Target, argininosuccinate lyase from Azospirillum: MRRFAFLAVFAALAGASVSAQAADTYKFNLHNKSSEYVINGFRTFEGGAWSKNWINFKLKPGESAEMDWGSDEGNCVVPFKVDWVGYESEKFSVDWCKVKNIYMKDQGFSFD

Starting design, a 66-residue minibinder: QPWYPAYGEGNFSKEEDKLFTEVMIAYLMEYYGATEEEINGFPMTDEVMNEVWRRFKEVAEERKRQ

The site lay across several target strands and their adjoining loops. The binder's helices covered a hydrophobic patch formed by target Phe45, Val77 and Pro79. Its loop from Ile39 to Met44 paired with the backbone of the target strand at Lys91 and Ser93, and its N-terminal loop ran beside the target loop around Gly47. All structures and binding effects described here, however reasonable they look, were computed rather than measured.

In trial 1, G10S was predicted to leave the stability of the complex about the same. Binder Gly10 had only grazed target Gly47 and Ala49, and serine made similarly faint contact with target Glu46 and Gly47. The starting design remained the parent sequence, the best so far and the basis for the next trial.

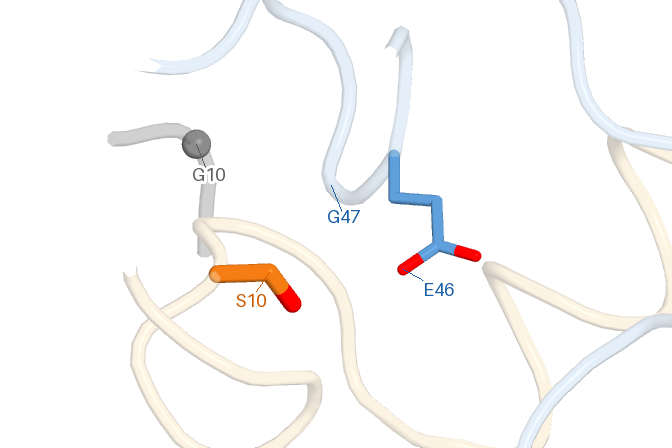
G10S beside target Glu46 and Gly47, with the old binder laid onto the new pose, the old residue in gray, the new side chain in orange and target residues in blue. In every panel, a dashed line is a polar contact in that particular model; the description keeps to bonds found in a majority of the models.

Trial 2 combined M24F and N40V and gave a large predicted loss. Binder Met24 had rested on target Val77 and Pro79, while binder Asn40 lay against target Val94 and Phe111 and hydrogen bonded to the backbone of Asp95. The variant could not be placed reliably on the target. Valine cannot make that side-chain hydrogen bond, and phenylalanine is less pliable than methionine, so either substitution could have contributed.

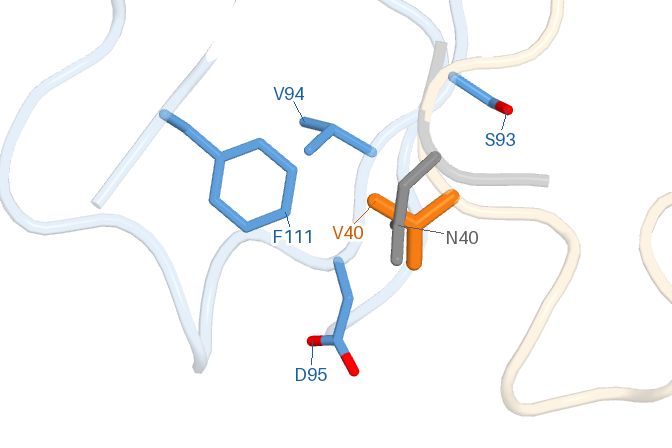
N40V with target Ser93, Val94, Asp95 and Phe111.

A6D and Y7E, in trial 3, were predicted to stabilize the complex. In the binder's N-terminal loop, Tyr7 had leaned on target Glu46, whereas Glu7 formed a salt bridge with target Arg43 and lay against Lys52, basic neighbors that suit a carboxylate. Binder Tyr4 also settled onto target Phe45 and Trp50, and binder Gly8 gained a backbone hydrogen bond with that tryptophan. Position 6 went from no steady contact to brushing target Ala49. The contacts pointed to Glu7, although this trial did not separate the substitutions. Both entered the parent sequence.

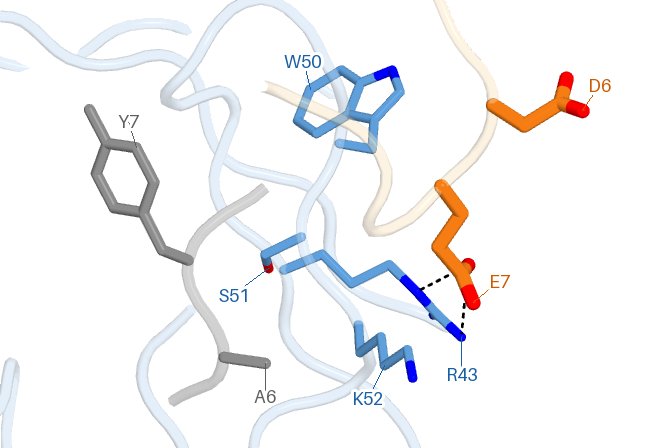
Y7E and A6D with target Arg43, Trp50, Ser51 and Lys52, the old binder laid onto the new pose.

Trial 4, L28K with I39R, was predicted to destabilize the complex strongly. Binder Ile39 had contacted target Val77 and hydrogen bonded through its backbone to Ser93, which binder Leu28 only skimmed. Neither new residue held a steady contact, and binder Asn40 and Gly41 lost their hydrogen bonds to target Asp95 and Ser93. A charge beside the hydrophobic patch may have unsettled the strand-pairing loop.

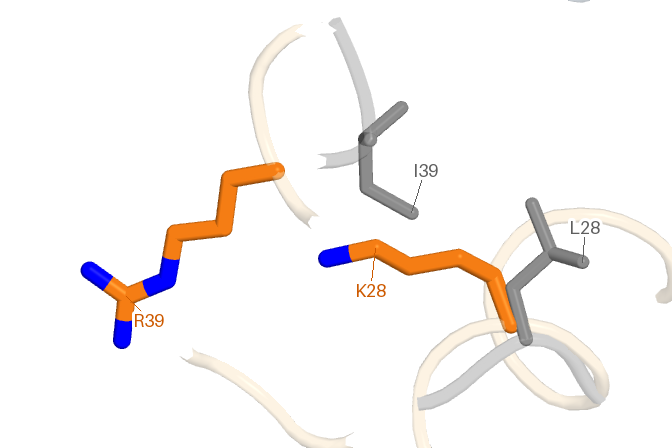
I39R and L28K, with the old binder laid onto the new pose and no target residue near enough to draw.

Trial 5 paired G10F with I39L, for a predicted loss. Binder Phe10 made fuller contact with target Glu46 and Gly47 than glycine had, but the backbone hydrogen bonds from binder Gly8 and Phe12 to target Trp50 and Gly47 disappeared. Binder Leu39 kept neither of isoleucine's contacts with target Val77 and Ser93, suggesting that shape mattered there as well as hydrophobicity.

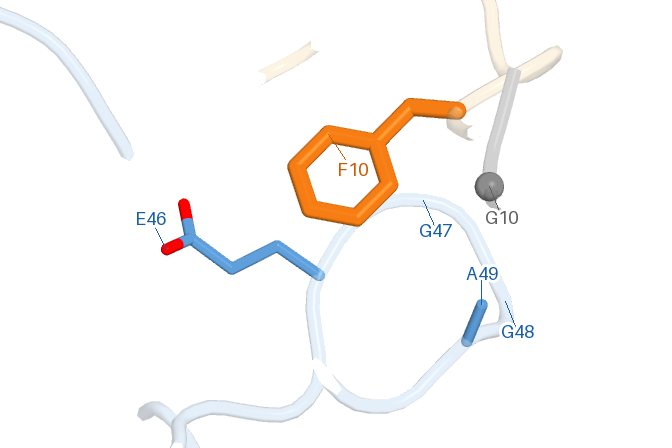
G10F with target Glu46, Gly47, Gly48 and Ala49.

M24F and M44W brought a large predicted loss in trial 6. Binder Met44 had fitted among target Pro79, Lys91, Phe92 and Ser93. Tryptophan kept the backbone hydrogen bond to Lys91 and reached target Trp50, but left Ser93. Binder residue 24 held on to target Val77 while trading Pro79 for Ser93. Binder Ile39 and Met49 came away from target Val77 and Pro79, as though the larger rings had displaced their neighbors.

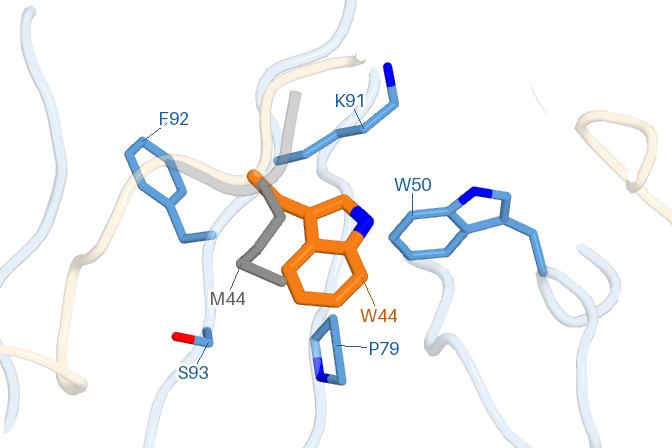
M44W with target Trp50, Pro79, Lys91, Phe92 and Ser93.

In trial 7, F12L and I39M were predicted to destabilize the complex. Binder Leu12 reproduced phenylalanine's contacts with target Gly47 and Gly48. Binder Met39 still reached target Val77 but lacked the backbone hydrogen bond to Ser93. Among other shifts, binder Asn40 lost contact with target Val94, and binder Tyr4 with target Trp50. The pair was not carried forward.

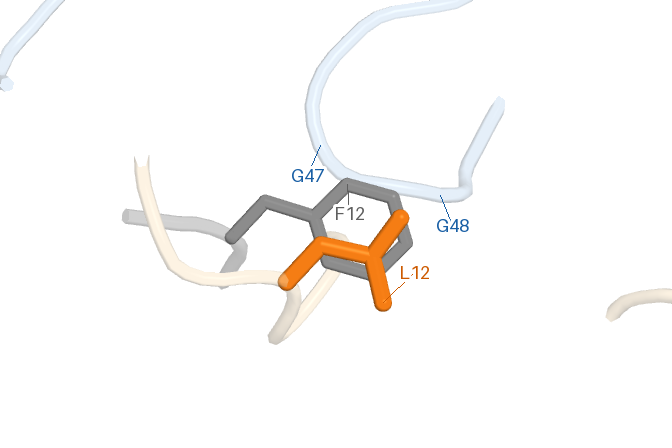
F12L with target Gly47 and Gly48.

Trial 8 joined F12L to Y32K and produced a predicted gain. Binder Leu12 again lay against target Gly47 and Gly48 and preserved the backbone hydrogen bond to Gly47. Position 32, in the binder's first helix, had no steady target contact before or after. Binder Asp17 gained a hydrogen bond to target Asn75, but that had also appeared in trial 7, so the contacts did not readily explain the gain. The comparison did suggest that I39M had been the liability in the earlier pair. F12L and Y32K both passed into the parent sequence.

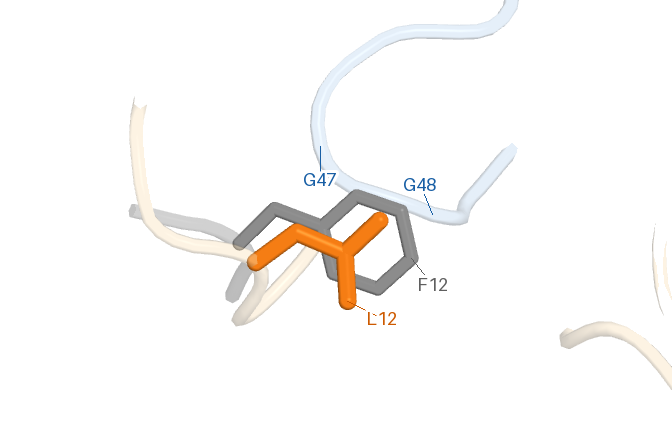
F12L beside target Gly47 and Gly48.

D17L alone, in trial 9, was predicted to destabilize the complex severely. From the first helix, binder Asp17 had hydrogen bonded to the backbone of target Gly47 and to Asn75, linking two target loops. Leucine retained only the bond from its own backbone to Asn75. The two side chains are similar in size, so the cost most likely came from removing the carboxylate and leaving its polar partners unsatisfied.

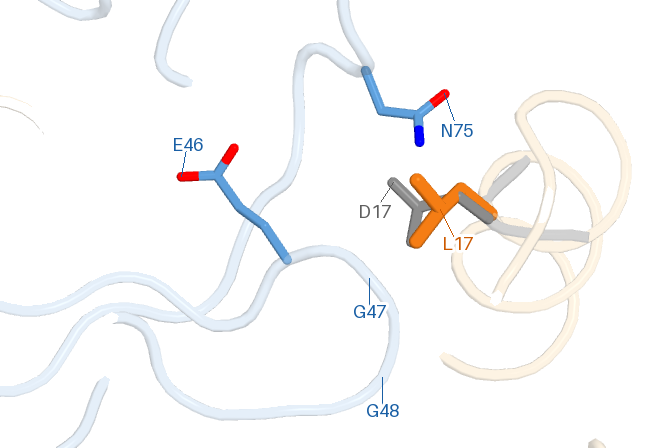
D17L with target Glu46, Gly47, Gly48 and Asn75.

Trial 10 introduced F42K and M44E, and the predicted loss was large. Binder Phe42 and Met44 had made backbone hydrogen bonds to target Ser93 and Lys91, with the methionine also contacting target Pro79 and Phe92. No dependable bound arrangement emerged for the variant. Charged side chains were probably a poor replacement for hydrophobic ones in a loop lying so close against the target.

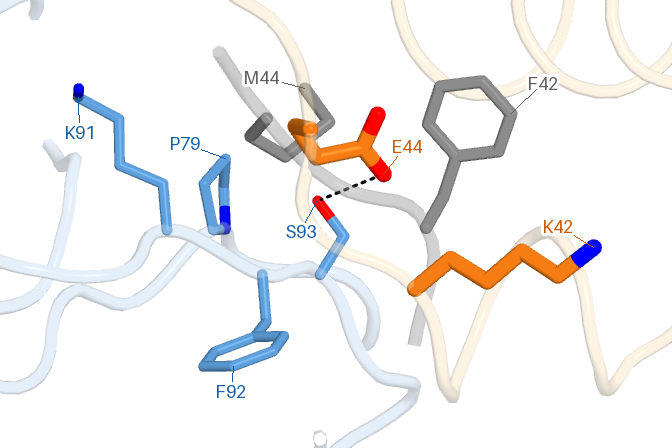
M44E and F42K with target Pro79, Lys91, Phe92 and Ser93.

With N40L and D46W, trial 11 was predicted to destabilize the complex greatly. Binder Leu40 stayed against target Val94 and Phe111 and touched Asp95, but could not form asparagine's hydrogen bond to that residue's backbone. In the binder's second helix, Asp46 had made a salt bridge with target Lys91, whereas tryptophan found no steady partner. Both polar interactions went at once, so their separate costs were unknown.

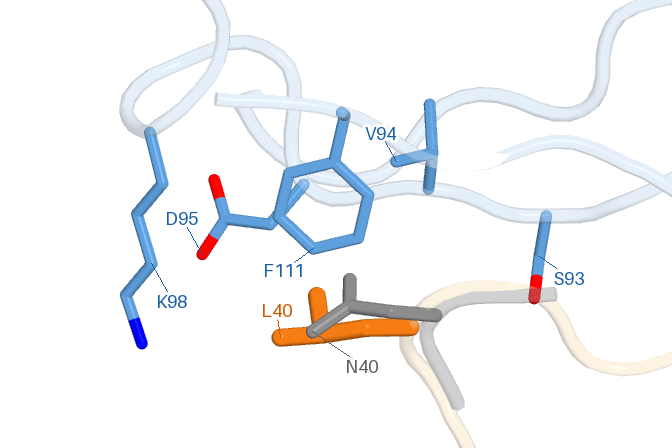
N40L with target Ser93, Val94, Asp95, Lys98 and Phe111.

L12A and M49S gave a large predicted loss in trial 12. Binder Leu12 had covered target Gly47 and Gly48, and binder Met49 had spanned target Phe45 and Pro79. The variant's placement was too uncertain to assign new contacts. Both substitutions shortened a nonpolar side chain, which plausibly left too little surface to cover these parts of the site.

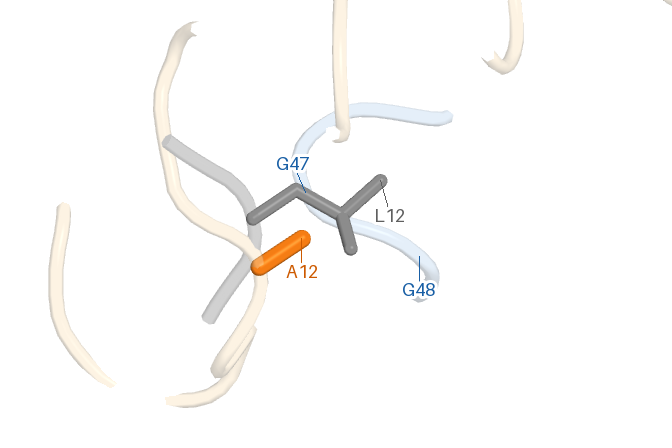
L12A with target Gly47 and Gly48.

Trial 13, N11T with M44Q, was predicted to destabilize the complex strongly. Binder Thr11 kept the backbone hydrogen bond to target Gly47. Binder Gln44 kept all of methionine's contacts and added a hydrogen bond to target Ser93, while binder Ile39 slipped off target Val77. These modest changes did not account well for the size of the loss, though burying a polar amide near target Pro79 and Phe92 may have been costly.

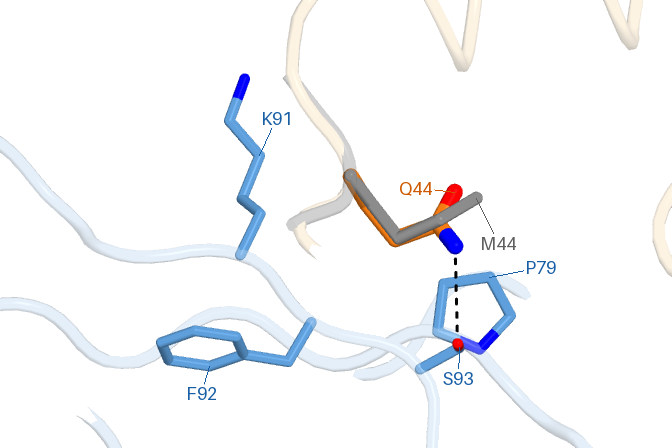
M44Q with target Pro79, Lys91, Phe92 and Ser93.

In trial 14, F20L and F42Q led to a large predicted loss. Binder Phe20 had sat against the ring of target Phe45, which leucine scarcely reached. Binder Gln42 preserved the backbone hydrogen bond to target Ser93, but binder Ile39 and Met49 lost their hold on target Val77 and Pro79. Removing the two aromatic rings may have loosened the binder's whole hydrophobic face.

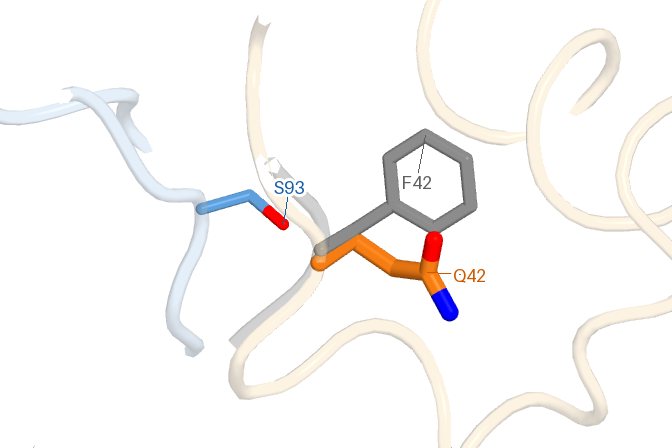
F42Q with target Ser93.

Trial 15 combined D17L and M44V, which were predicted to destabilize the complex severely. No trustworthy pose was obtained. Leucine could not supply binder Asp17's side-chain hydrogen bonds to target Gly47 and Asn75, and valine has less reach than the methionine that had contacted target Pro79 and Phe92. Because D17L alone had already caused a large predicted loss, the trial said little about valine itself.

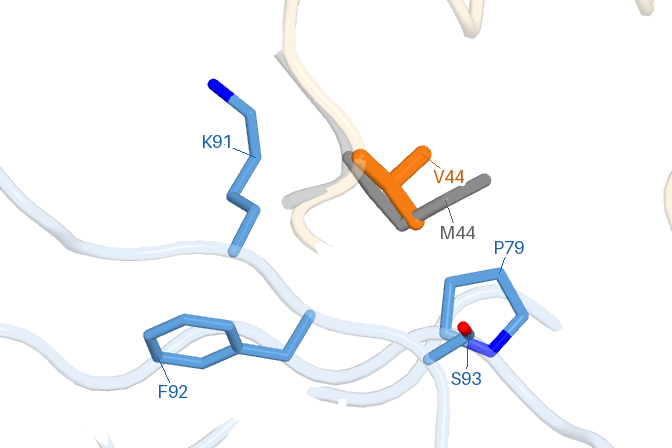
M44V with target Pro79, Lys91, Phe92 and Ser93, the variant laid onto the earlier design's pose.

For M44W with T45D, in trial 16, the predicted loss was large. Binder Trp44 retained methionine's contacts, while position 45 gave up a faint touch on target Lys91. Binder Met49 lost contact with target Pro79, as it had in trial 6. That recurrence suggested that tryptophan crowded this part of the interface, although M44W was never tested alone.

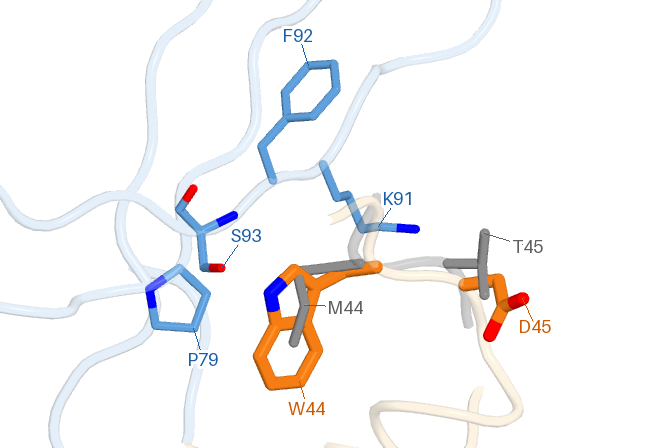
M44W and T45D with target Pro79, Lys91, Phe92 and Ser93.

P5T made no appreciable predicted difference in trial 17. Binder Pro5 had rested on target Ala49, and threonine made no lasting contact, so that interaction appeared to contribute little. The parent sequence kept its proline.

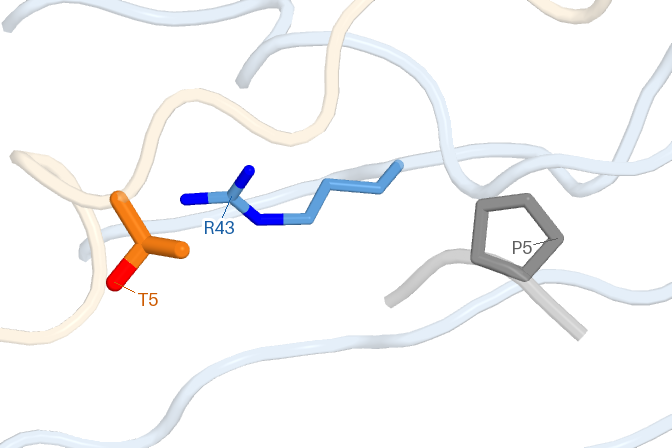
P5T with target Arg43, the old binder laid onto the new pose.

Trial 18 brought together F20R and N40F and was predicted to destabilize the complex greatly. Binder Arg20 still lay on target Phe45, but introduced a charge at the hydrophobic patch. Binder Phe40 spread over target Val94, Asp95, Lys98 and Phe111 without asparagine's hydrogen bond, and binder Met24 and Ile39 both left target Val77. The broader contact at position 40 evidently did not make up for what the pair disturbed.

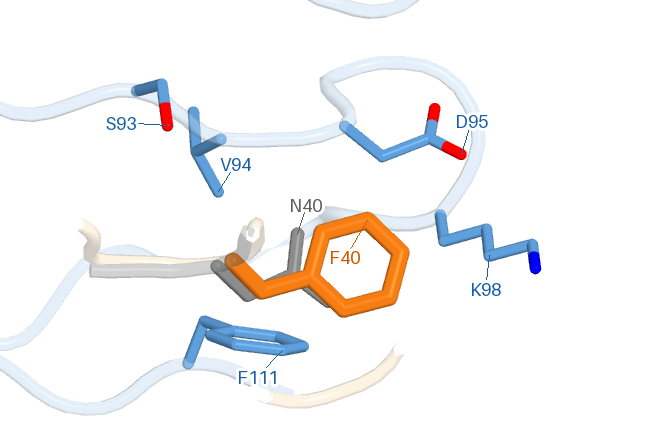
N40F with target Ser93, Val94, Asp95, Lys98 and Phe111.

In trial 19, D6A was predicted to stabilize the complex. Binder Asp6 had only brushed target Trp50 and Lys81, and the restored alanine lightly touched target Ala49. Next door, binder Glu7 now lay against target Arg43 in addition to forming its salt bridge. Removing an adjacent negative charge may have helped the glutamate settle. The result also suggested that Y7E had carried the gain in trial 3. Alanine was adopted into the parent sequence.

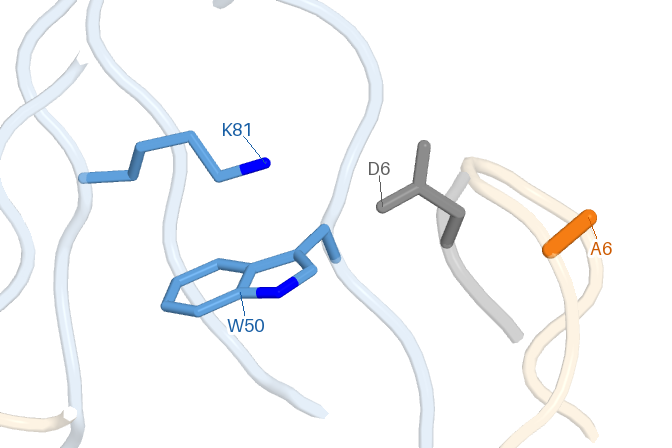
D6A with target Trp50 and Lys81.

The best design overall carried Y7E, F12L and Y32K, for a large predicted gain over the start: QPWYPAEGEGNLSKEEDKLFTEVMIAYLMEYKGATEEEINGFPMTDEVMNEVWRRFKEVAEERKRQ

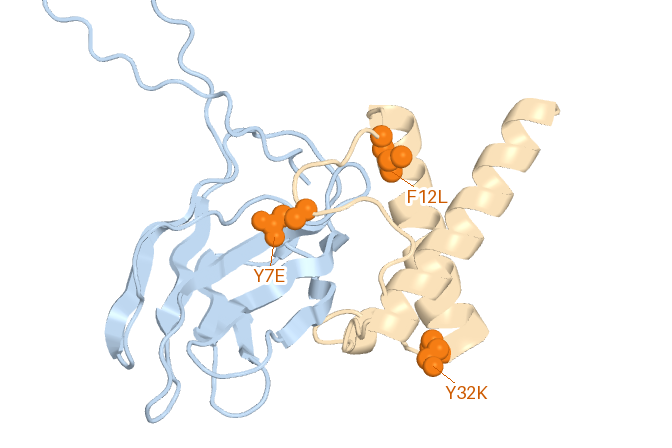
The final complex, with the target in pale blue, the binder in pale orange and the side chains from Y7E, F12L and Y32K as orange spheres.

The predictions favored a binder that covered target Phe45, Val77 and Pro79 with closely fitting hydrophobic side chains: phenylalanine at binder position 20, isoleucine at 39 and methionine at 24, 44 and 49. Most of this evidence came from paired substitutions, so it supported the group more firmly than any one member. Backbone hydrogen bonds flanked the patch, from the binder's 39 to 44 loop to target Lys91 and Ser93, and from its N-terminal loop to target Gly47 and Trp50, where leucine served well at binder position 12.

Among the binder's polar residues, the clearest predicted need was for Asp17, bridging target Gly47 and Asn75. The favored design also had Glu7 facing target Arg43, Asn40 bonded to the backbone of target Asp95, and Asp46 paired with target Lys91. Alanine was preferred to aspartate at binder position 6, while small polar residues were tolerated at 5 and 10. The predictions argued against putting charged or polar groups into the hydrophobic face, forcing larger rings into positions 24 and 44, exchanging Ile39 even for a similar residue, and trading side-chain hydrogen bonds for nonpolar bulk.